Interviewer: What is the target?

Designer: A bacterial Mth938-like domain-containing protein, possibly just one domain of it.

Interviewer: And the site? Here are the starting sequences.

Target: MENTQHSPLILTLGWGKMEVELLGRGKDFKLWPGGGRAWDWGESGTSHSRGIQVDDVKELVEHGAKVVVLTRGMLLRLKVPERAIAYLENRNIEVVVASTKTGMKIYNEYVEKNVPVAGLFHSTC

Starting minibinder: MSKVELQKLEAKKLFPDAEIDVDDYGDEYDVNVIYDEPDPDRNIPQSEVEKLGKEMAKRLEGKGLKYVEALANYDTVTGVFEGAAIVFEKQ

Modelled complex:
Amino acid sequence: MENTQHSPLILTLGWGKMEVELLGRGKDFKLWPGGGRAWDWGESGTSHSRGIQVDDVKELVEHGAKVVVLTRGMLLRLKVPERAIAYLENRNIEVVVASTKTGMKIYNEYVEKNVPVAGLFHSTC
Amino acid sequence: MSKVELQKLEAKKLFPDAEIDVDDYGDEYDVNVIYDEPDPDRNIPQSEVEKLGKEMAKRLEGKGLKYVEALANYDTVTGVFEGAAIVFEKQ
């Protein structure tokens, strides 16, 4: 079944602050078709040095993403390990890796095209 | 007082107009210095942010925190200072 749920737009982005359609303000977000939530790095043991964990991205797949934007932070300190990318690609999901500013732009473009896009967004370093 | 609370307290003294948010990543803390709005009159260079980070490290000496670096963020179009992260490793 194709996912027709709308991914929420990122309305504003600044240092340590994001505003997301219907979800309000926060520092870090997981976003997916139909919603999103605050991204708590403690849940998966995520850090700048360990990078994005497979457990961070599993939830996005469960919500029907066809494209996943993985952001490296505003200062590119967040690593995106090959195993997280491989997890998504092995499931026929397109992966975009970018800075948070560029990633927001790409993500919002997919939202406007009604593509089932998801992403992980980190608004500090 | 916890290490998180100590870091918030000391960072607030050095960045009094900022919201201070401390992330605990297990092996390290990021002390995030966050402002509601960009302000050209608050524009400080990376070297001043580094100086303030080292001053914070001095104030936290002996508390099980090892200073790593201070990072400043600037708007890529206007060059205006937007905030900082002060990074400590746990000892």

Designer: The site is mostly loops. The binder's strands lie against the target's Trp15 to Lys17, with further contacts around its Lys27, His48, Arg77 and Cys125. These structures and outcomes are computed rather than measured, and real binding may differ.

Interviewer: Each round mutates the template, the best design so far. How would the binder's Val77Thr change the interaction?

Designer: It is predicted to strengthen it, so it becomes the template. Threonine makes this loop position more polar, but neither residue steadily touches the target, so the contacts leave the gain unexplained.

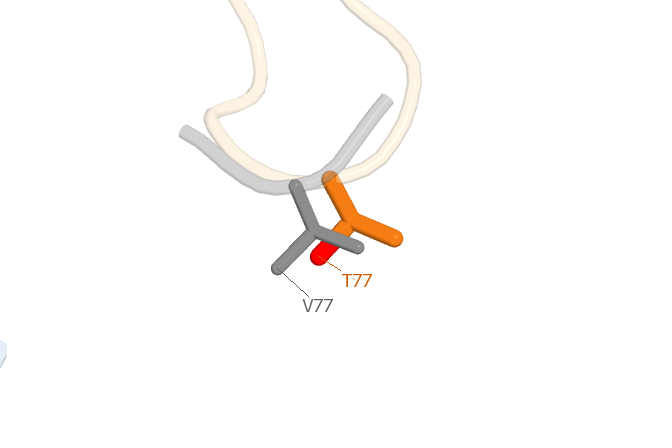
Val77Thr, with no target residue near enough to draw; close-ups show the old side chain in gray, the new in orange and target residues in blue. Here and below, any dashes link polar atoms that lie close in one sampled model; the text follows the consensus of the predictions, so the two can differ.

Interviewer: Is Leu9Ile likely to strengthen binding?

Designer: No, it is predicted to be neutral, and the template stands. Both of these similar hydrophobic residues sit in the first helix without steady target contact. A salt bridge appears elsewhere, from the binder's Glu19 to the target's Arg25, with no evident benefit.

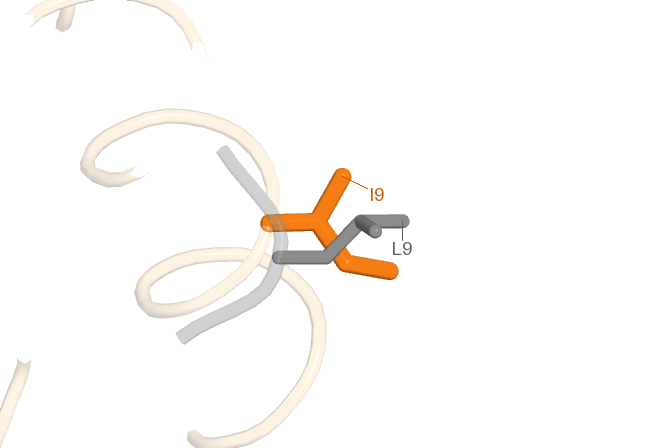
Leu9Ile, with no target residue close enough to show.

Interviewer: What's the binding outcome of Arg59Ala?

Designer: No meaningful shift is predicted, so Arg59 stays. This position in the second helix makes no steady target contact either way, which probably makes its charge dispensable.

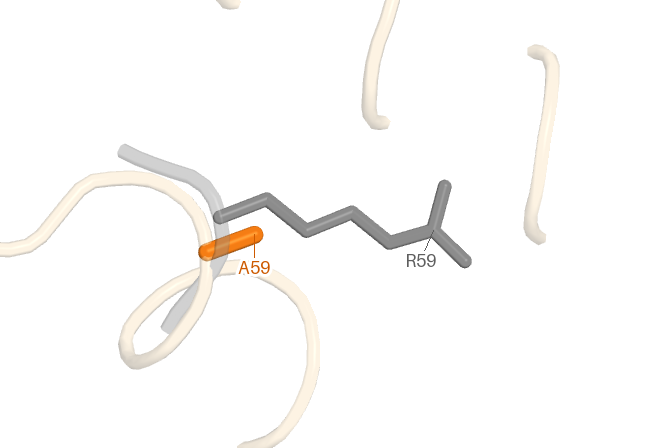
Arg59Ala, with no target residue in drawing range.

Interviewer: How would Asn73Gln change the interaction?

Designer: The prediction barely moves, and the template is unchanged. Asparagine, on the third strand, rests against the target's Trp15 and Leu75, while glutamine keeps only Trp15. A longer amide seems to offer these hydrophobic neighbours nothing extra.

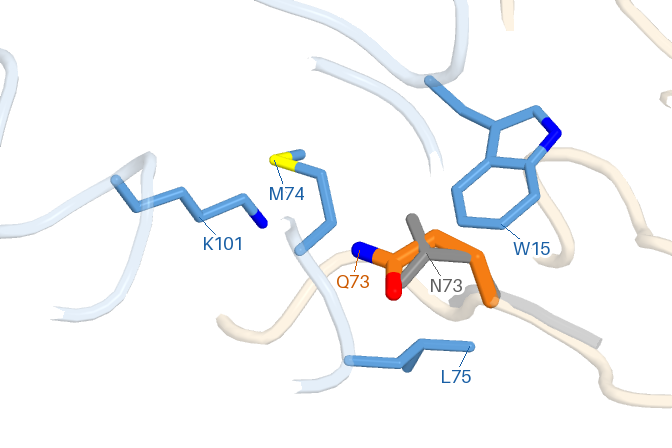
Asn73Gln with the target's Trp15, Met74, Leu75 and Lys101.

Interviewer: Is Ala72Glu likely to strengthen binding?

Designer: No, it is predicted to weaken it and is dropped. Both residues only graze the target's Leu75, though the binder's Ala85 loses contact with the target's Trp15. A larger, charged side chain may disturb the binder's own packing around the third strand.

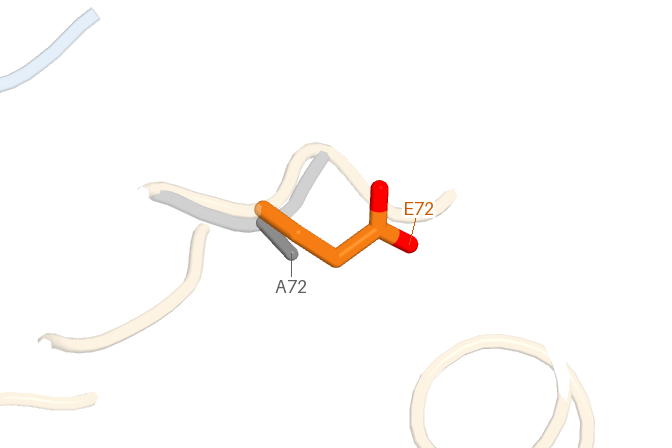
Ala72Glu, with no target residue near enough to draw.

Interviewer: What's the binding outcome of Asn32Asp/Arg59Ala?

Designer: A predicted reduction, so neither is kept. On the second strand, Asp32 retains asparagine's contact with the target's Thr124 and adds a salt bridge to its Lys27. However, the binder's Tyr35 loses a backbone hydrogen bond to the target's Lys17. Since Arg59Ala alone is neutral, aspartate is the likelier cause, perhaps because a charge is costly to bury here.

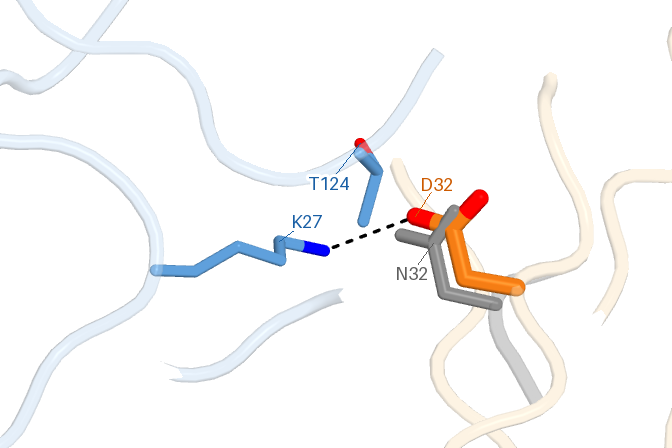
Asn32Asp with the target's Lys27 and Thr124.

Interviewer: How would Tyr25Met/Val33Leu change the interaction?

Designer: It would weaken it greatly, by the prediction, and both are discarded. The binder's Tyr25 sits in a loop against the target's Trp41 and His48, and methionine keeps only Trp41. On the second strand, Leu33 preserves valine's backbone hydrogen bond to the target's Trp15. Losing the aromatic ring may matter, but either mutation could contribute.

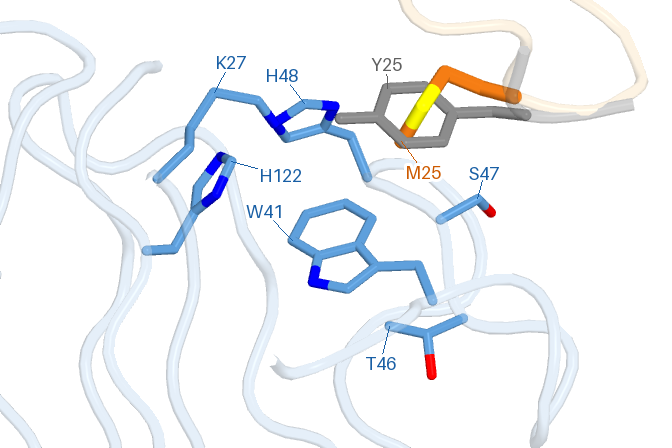
Tyr25Met with target residues including Trp41, Ser47 and His48.

Interviewer: Is Tyr25Leu alone likely to strengthen binding?

Designer: No, weaker binding is expected, so tyrosine stays. Leucine also touches the target's Trp41 but loses its His48, and the binder's Asp23 ends up near the like-charged Asp28 of the target. Hydrophobicity alone seems insufficient, as a long, flat ring can better span both aromatic partners.

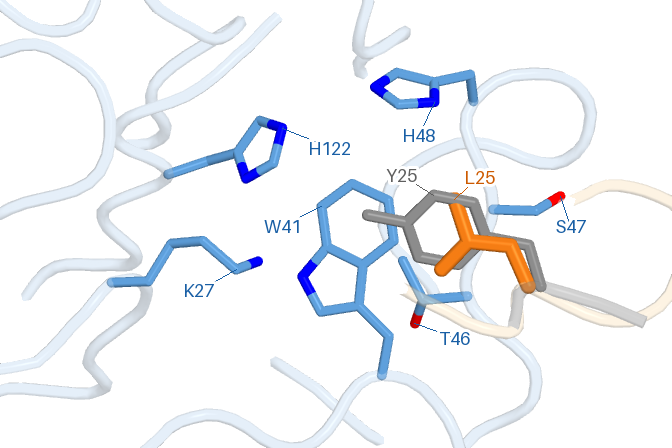
Tyr25Leu with target residues including Trp41, His48 and His122.

Interviewer: What's the binding outcome of Ala85Met?

Designer: A large predicted reduction, and it is rejected. Alanine, on the fourth strand, lies against the target's Trp15. With methionine, the binder cannot be placed reliably, so its new contacts are unknown. One plausible reading is that there is no room for a long side chain.

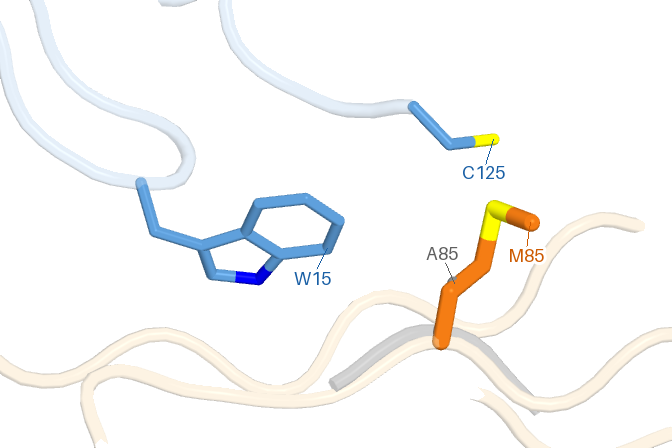
Ala85Met with the target's Trp15 and Cys125.

Interviewer: How would Tyr25Thr/Asp36Gln change the interaction?

Designer: It is expected to weaken it sharply, so the template holds. Thr25 touches the target's Trp41 and Ser47 but loses His48. In another loop, Gln36 hydrogen-bonds to the target's Arg25, which aspartate only brushes. The binder's Ala84 also loses its backbone hydrogen bond to the target's Trp15. The mutations cannot be separated, though the result fits a need for the ring at 25.

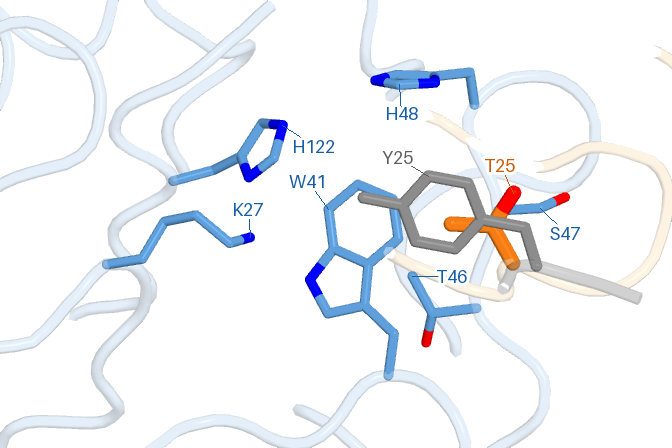
Tyr25Thr with target residues including Trp41, Ser47 and His48.

Interviewer: Is Val87Ile likely to strengthen binding?

Designer: Yes, according to the prediction, and it joins Thr77 in the template. Valine, on the fourth strand, has no steady target contact, whereas isoleucine reaches the target's Arg77. The binder's Ile34 also gains contact with the target's Lys17. The extra carbon probably helps fill a gap while keeping the branched shape that suits strands.

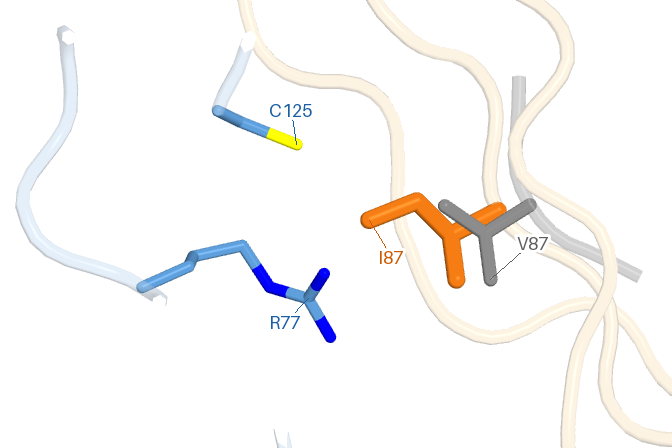
Val87Ile with the target's Arg77 and Cys125.

Interviewer: What's the binding outcome of Glu82Leu?

Designer: A predicted reduction, so Glu82 remains. Both side chains, on the fourth strand, only skim the target's Trp15, so the contacts give no clear reason. This edge of the interface may prefer a polar residue.

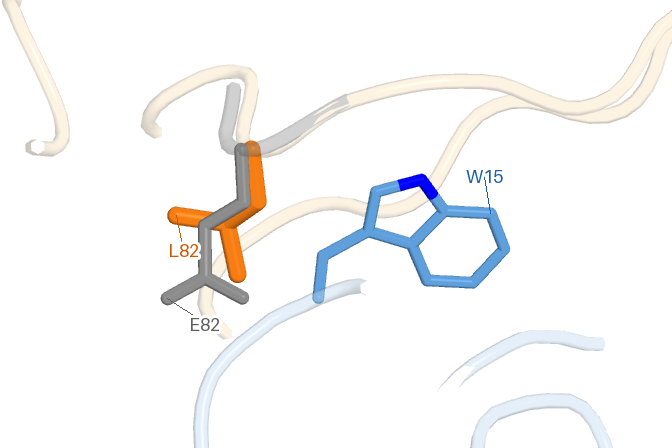
Glu82Leu with the target's Trp15.

Interviewer: How would Lys63Gln change the interaction?

Designer: It likely wouldn't change the predicted binding, and it isn't kept. The mutation removes a charge from a loop where neither residue steadily meets the target.

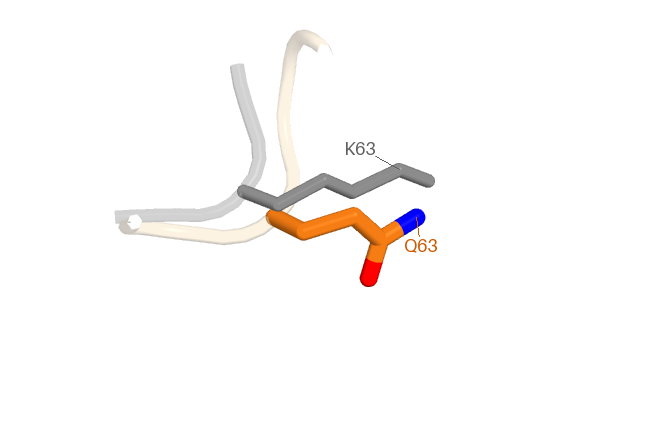
Lys63Gln, with no target residue close enough to show.

Interviewer: Is Ala72Gly likely to strengthen binding?

Designer: No, it is modelled as neutral, so alanine stays. Glycine, like alanine, hardly touches the target's Leu75. Taken with the glutamate result, this suggests the position tolerates shrinking better than added bulk and charge.

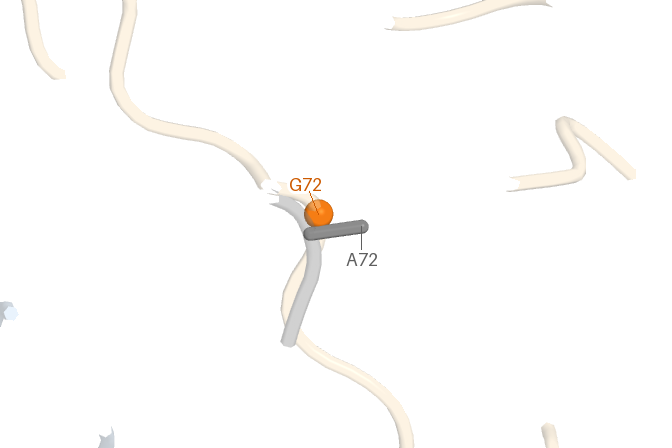
Ala72Gly, with no target residue in drawing range.

Interviewer: What's the binding outcome of Asn73Tyr/Ala84Gly?

Designer: A predicted improvement, and both enter the template. Tyr73 keeps asparagine's contacts with the target's Trp15 and Leu75 and adds its Met74, a hydrophobic patch that should suit a broad ring. Gly84, on the fourth strand, retains the backbone hydrogen bond to Trp15. The binder's Asp75 gains a salt bridge to the target's Lys101, and its Glu82 a hydrogen bond to the Trp15 backbone, while its Ala85 loses touch with Trp15. The credit belongs to the pair, since neither mutation is tested alone.

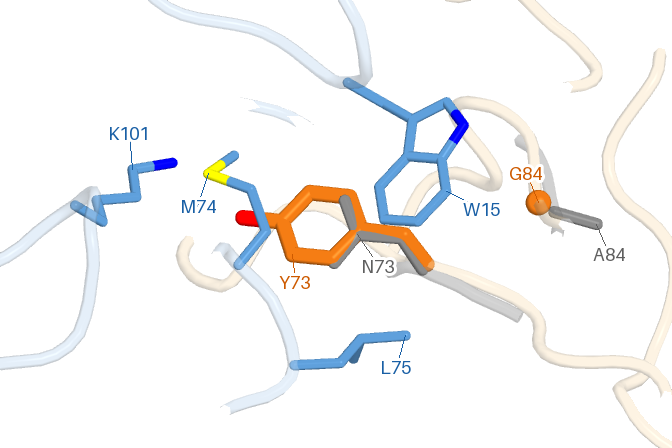
Asn73Tyr/Ala84Gly with the target's Trp15, Met74, Leu75 and Lys101.

Interviewer: How would Leu71Phe change the interaction?

Designer: Little change is expected, so leucine stays. On the third strand, phenylalanine keeps leucine's contacts with the target's Leu75 and Cys125 and adds its Arg77. But the binder's Glu69 loses its salt bridge to that arginine, so gain and loss may cancel.

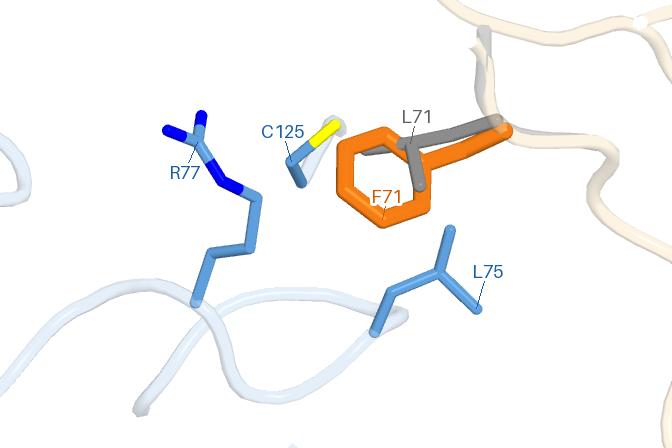
Leu71Phe with the target's Leu75, Arg77 and Cys125.

Interviewer: Is Asn32Ser/Gly84Ser likely to strengthen binding?

Designer: No, the pair is predicted to be neutral and is set aside. The shorter Ser32 loosens contact with the target's Thr124, while Ser84 keeps the backbone hydrogen bond to its Trp15. Elsewhere, a new salt bridge from the binder's Asp21 to the target's Lys27 may offset lost packing between the binder's Leu71 and the target's Cys125.

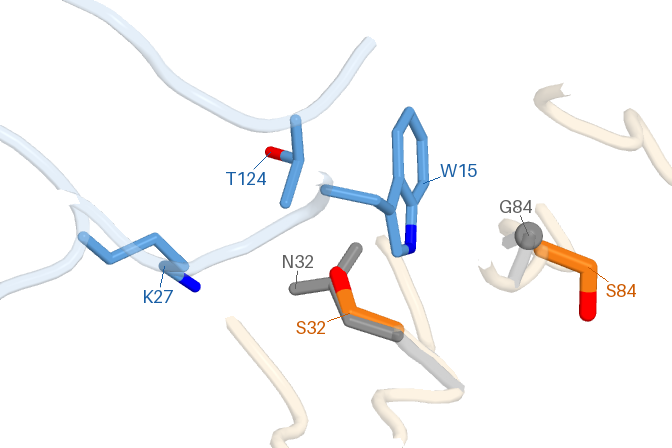
Asn32Ser/Gly84Ser with the target's Trp15, Lys27 and Thr124.

Interviewer: What's the binding outcome of Gly84Met?

Designer: No meaningful shift in the prediction, so glycine remains. Methionine loses the backbone hydrogen bond and only grazes the target's Trp15, but the binder's Ala85 regains contact there, perhaps compensating. Glycine therefore doesn't appear essential at 84.

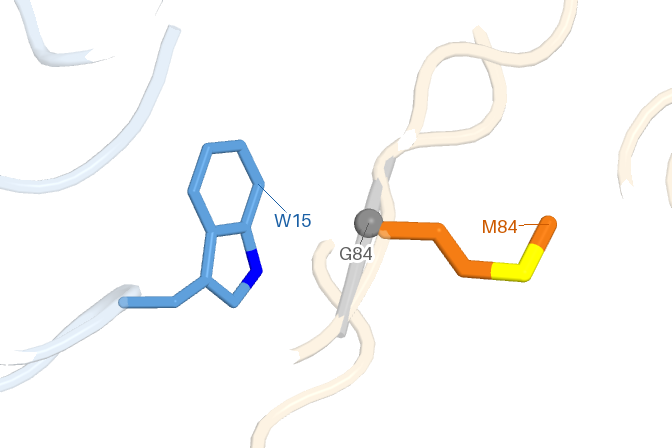
Gly84Met with the target's Trp15.

Interviewer: How would Ile87Pro change the interaction?

Designer: It is predicted to weaken it, so isoleucine stays. In this template, Ile87 only lightly touches the target's Arg77 and Cys125, and proline loses even that. Proline also lacks a backbone amide hydrogen and may distort the fourth strand.

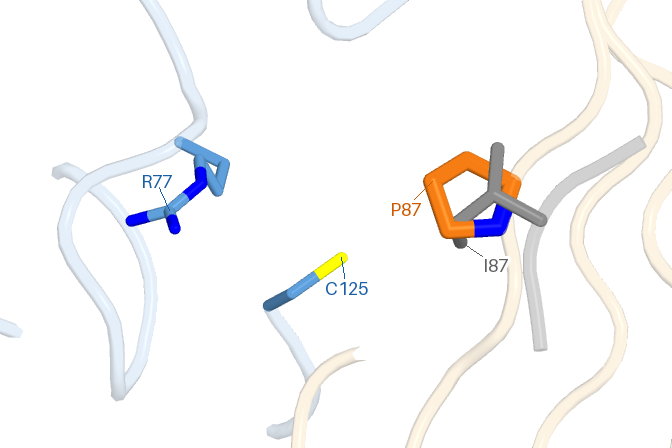
Ile87Pro with the target's Arg77 and Cys125.

Interviewer: Which design comes out best overall?

Designer: The one carrying Asn73Tyr/Val77Thr/Ala84Gly/Val87Ile. It is predicted to bind far better than the start, with a confidently modelled interface.

Final sequence: MSKVELQKLEAKKLFPDAEIDVDDYGDEYDVNVIYDEPDPDRNIPQSEVEKLGKEMAKRLEGKGLKYVEALAYYDTTTGVFEGGAIIFEKQ

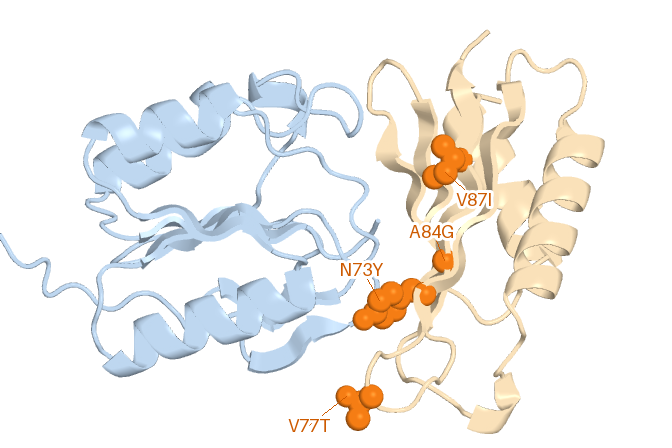
The final complex, with the target in pale blue, the binder in pale orange and side chains that differ from the start as orange spheres.

Interviewer: What does this target want from a binder?

Designer: The predictions favor aromatic rings in two places: the binder's Tyr25 against the target's Trp41 and His48, and its Tyr73, introduced alongside Gly84, against the target's Trp15, Met74 and Leu75. They also favor a hydrophobic residue at binder position 71, isoleucine at 87 and, for unclear reasons, threonine at 77.

Backbone hydrogen bonds tie the binder's Val33 and Gly84 to the target's Trp15, and its Asp36 to the target's Lys17, with the binder's Ile34 packed alongside. Acidic binder residues meet the target's positive charges: Asp23 pairs with Lys27, Asp75 with Lys101, and Glu28, Asp30 and Glu69 with Arg77.

On the binder, the predictions favor keeping 72 and 85 small, 32 uncharged and 82 as glutamate, and avoiding proline at 87 or loss of the ring at 25. An added salt bridge alone does not guarantee better predicted binding.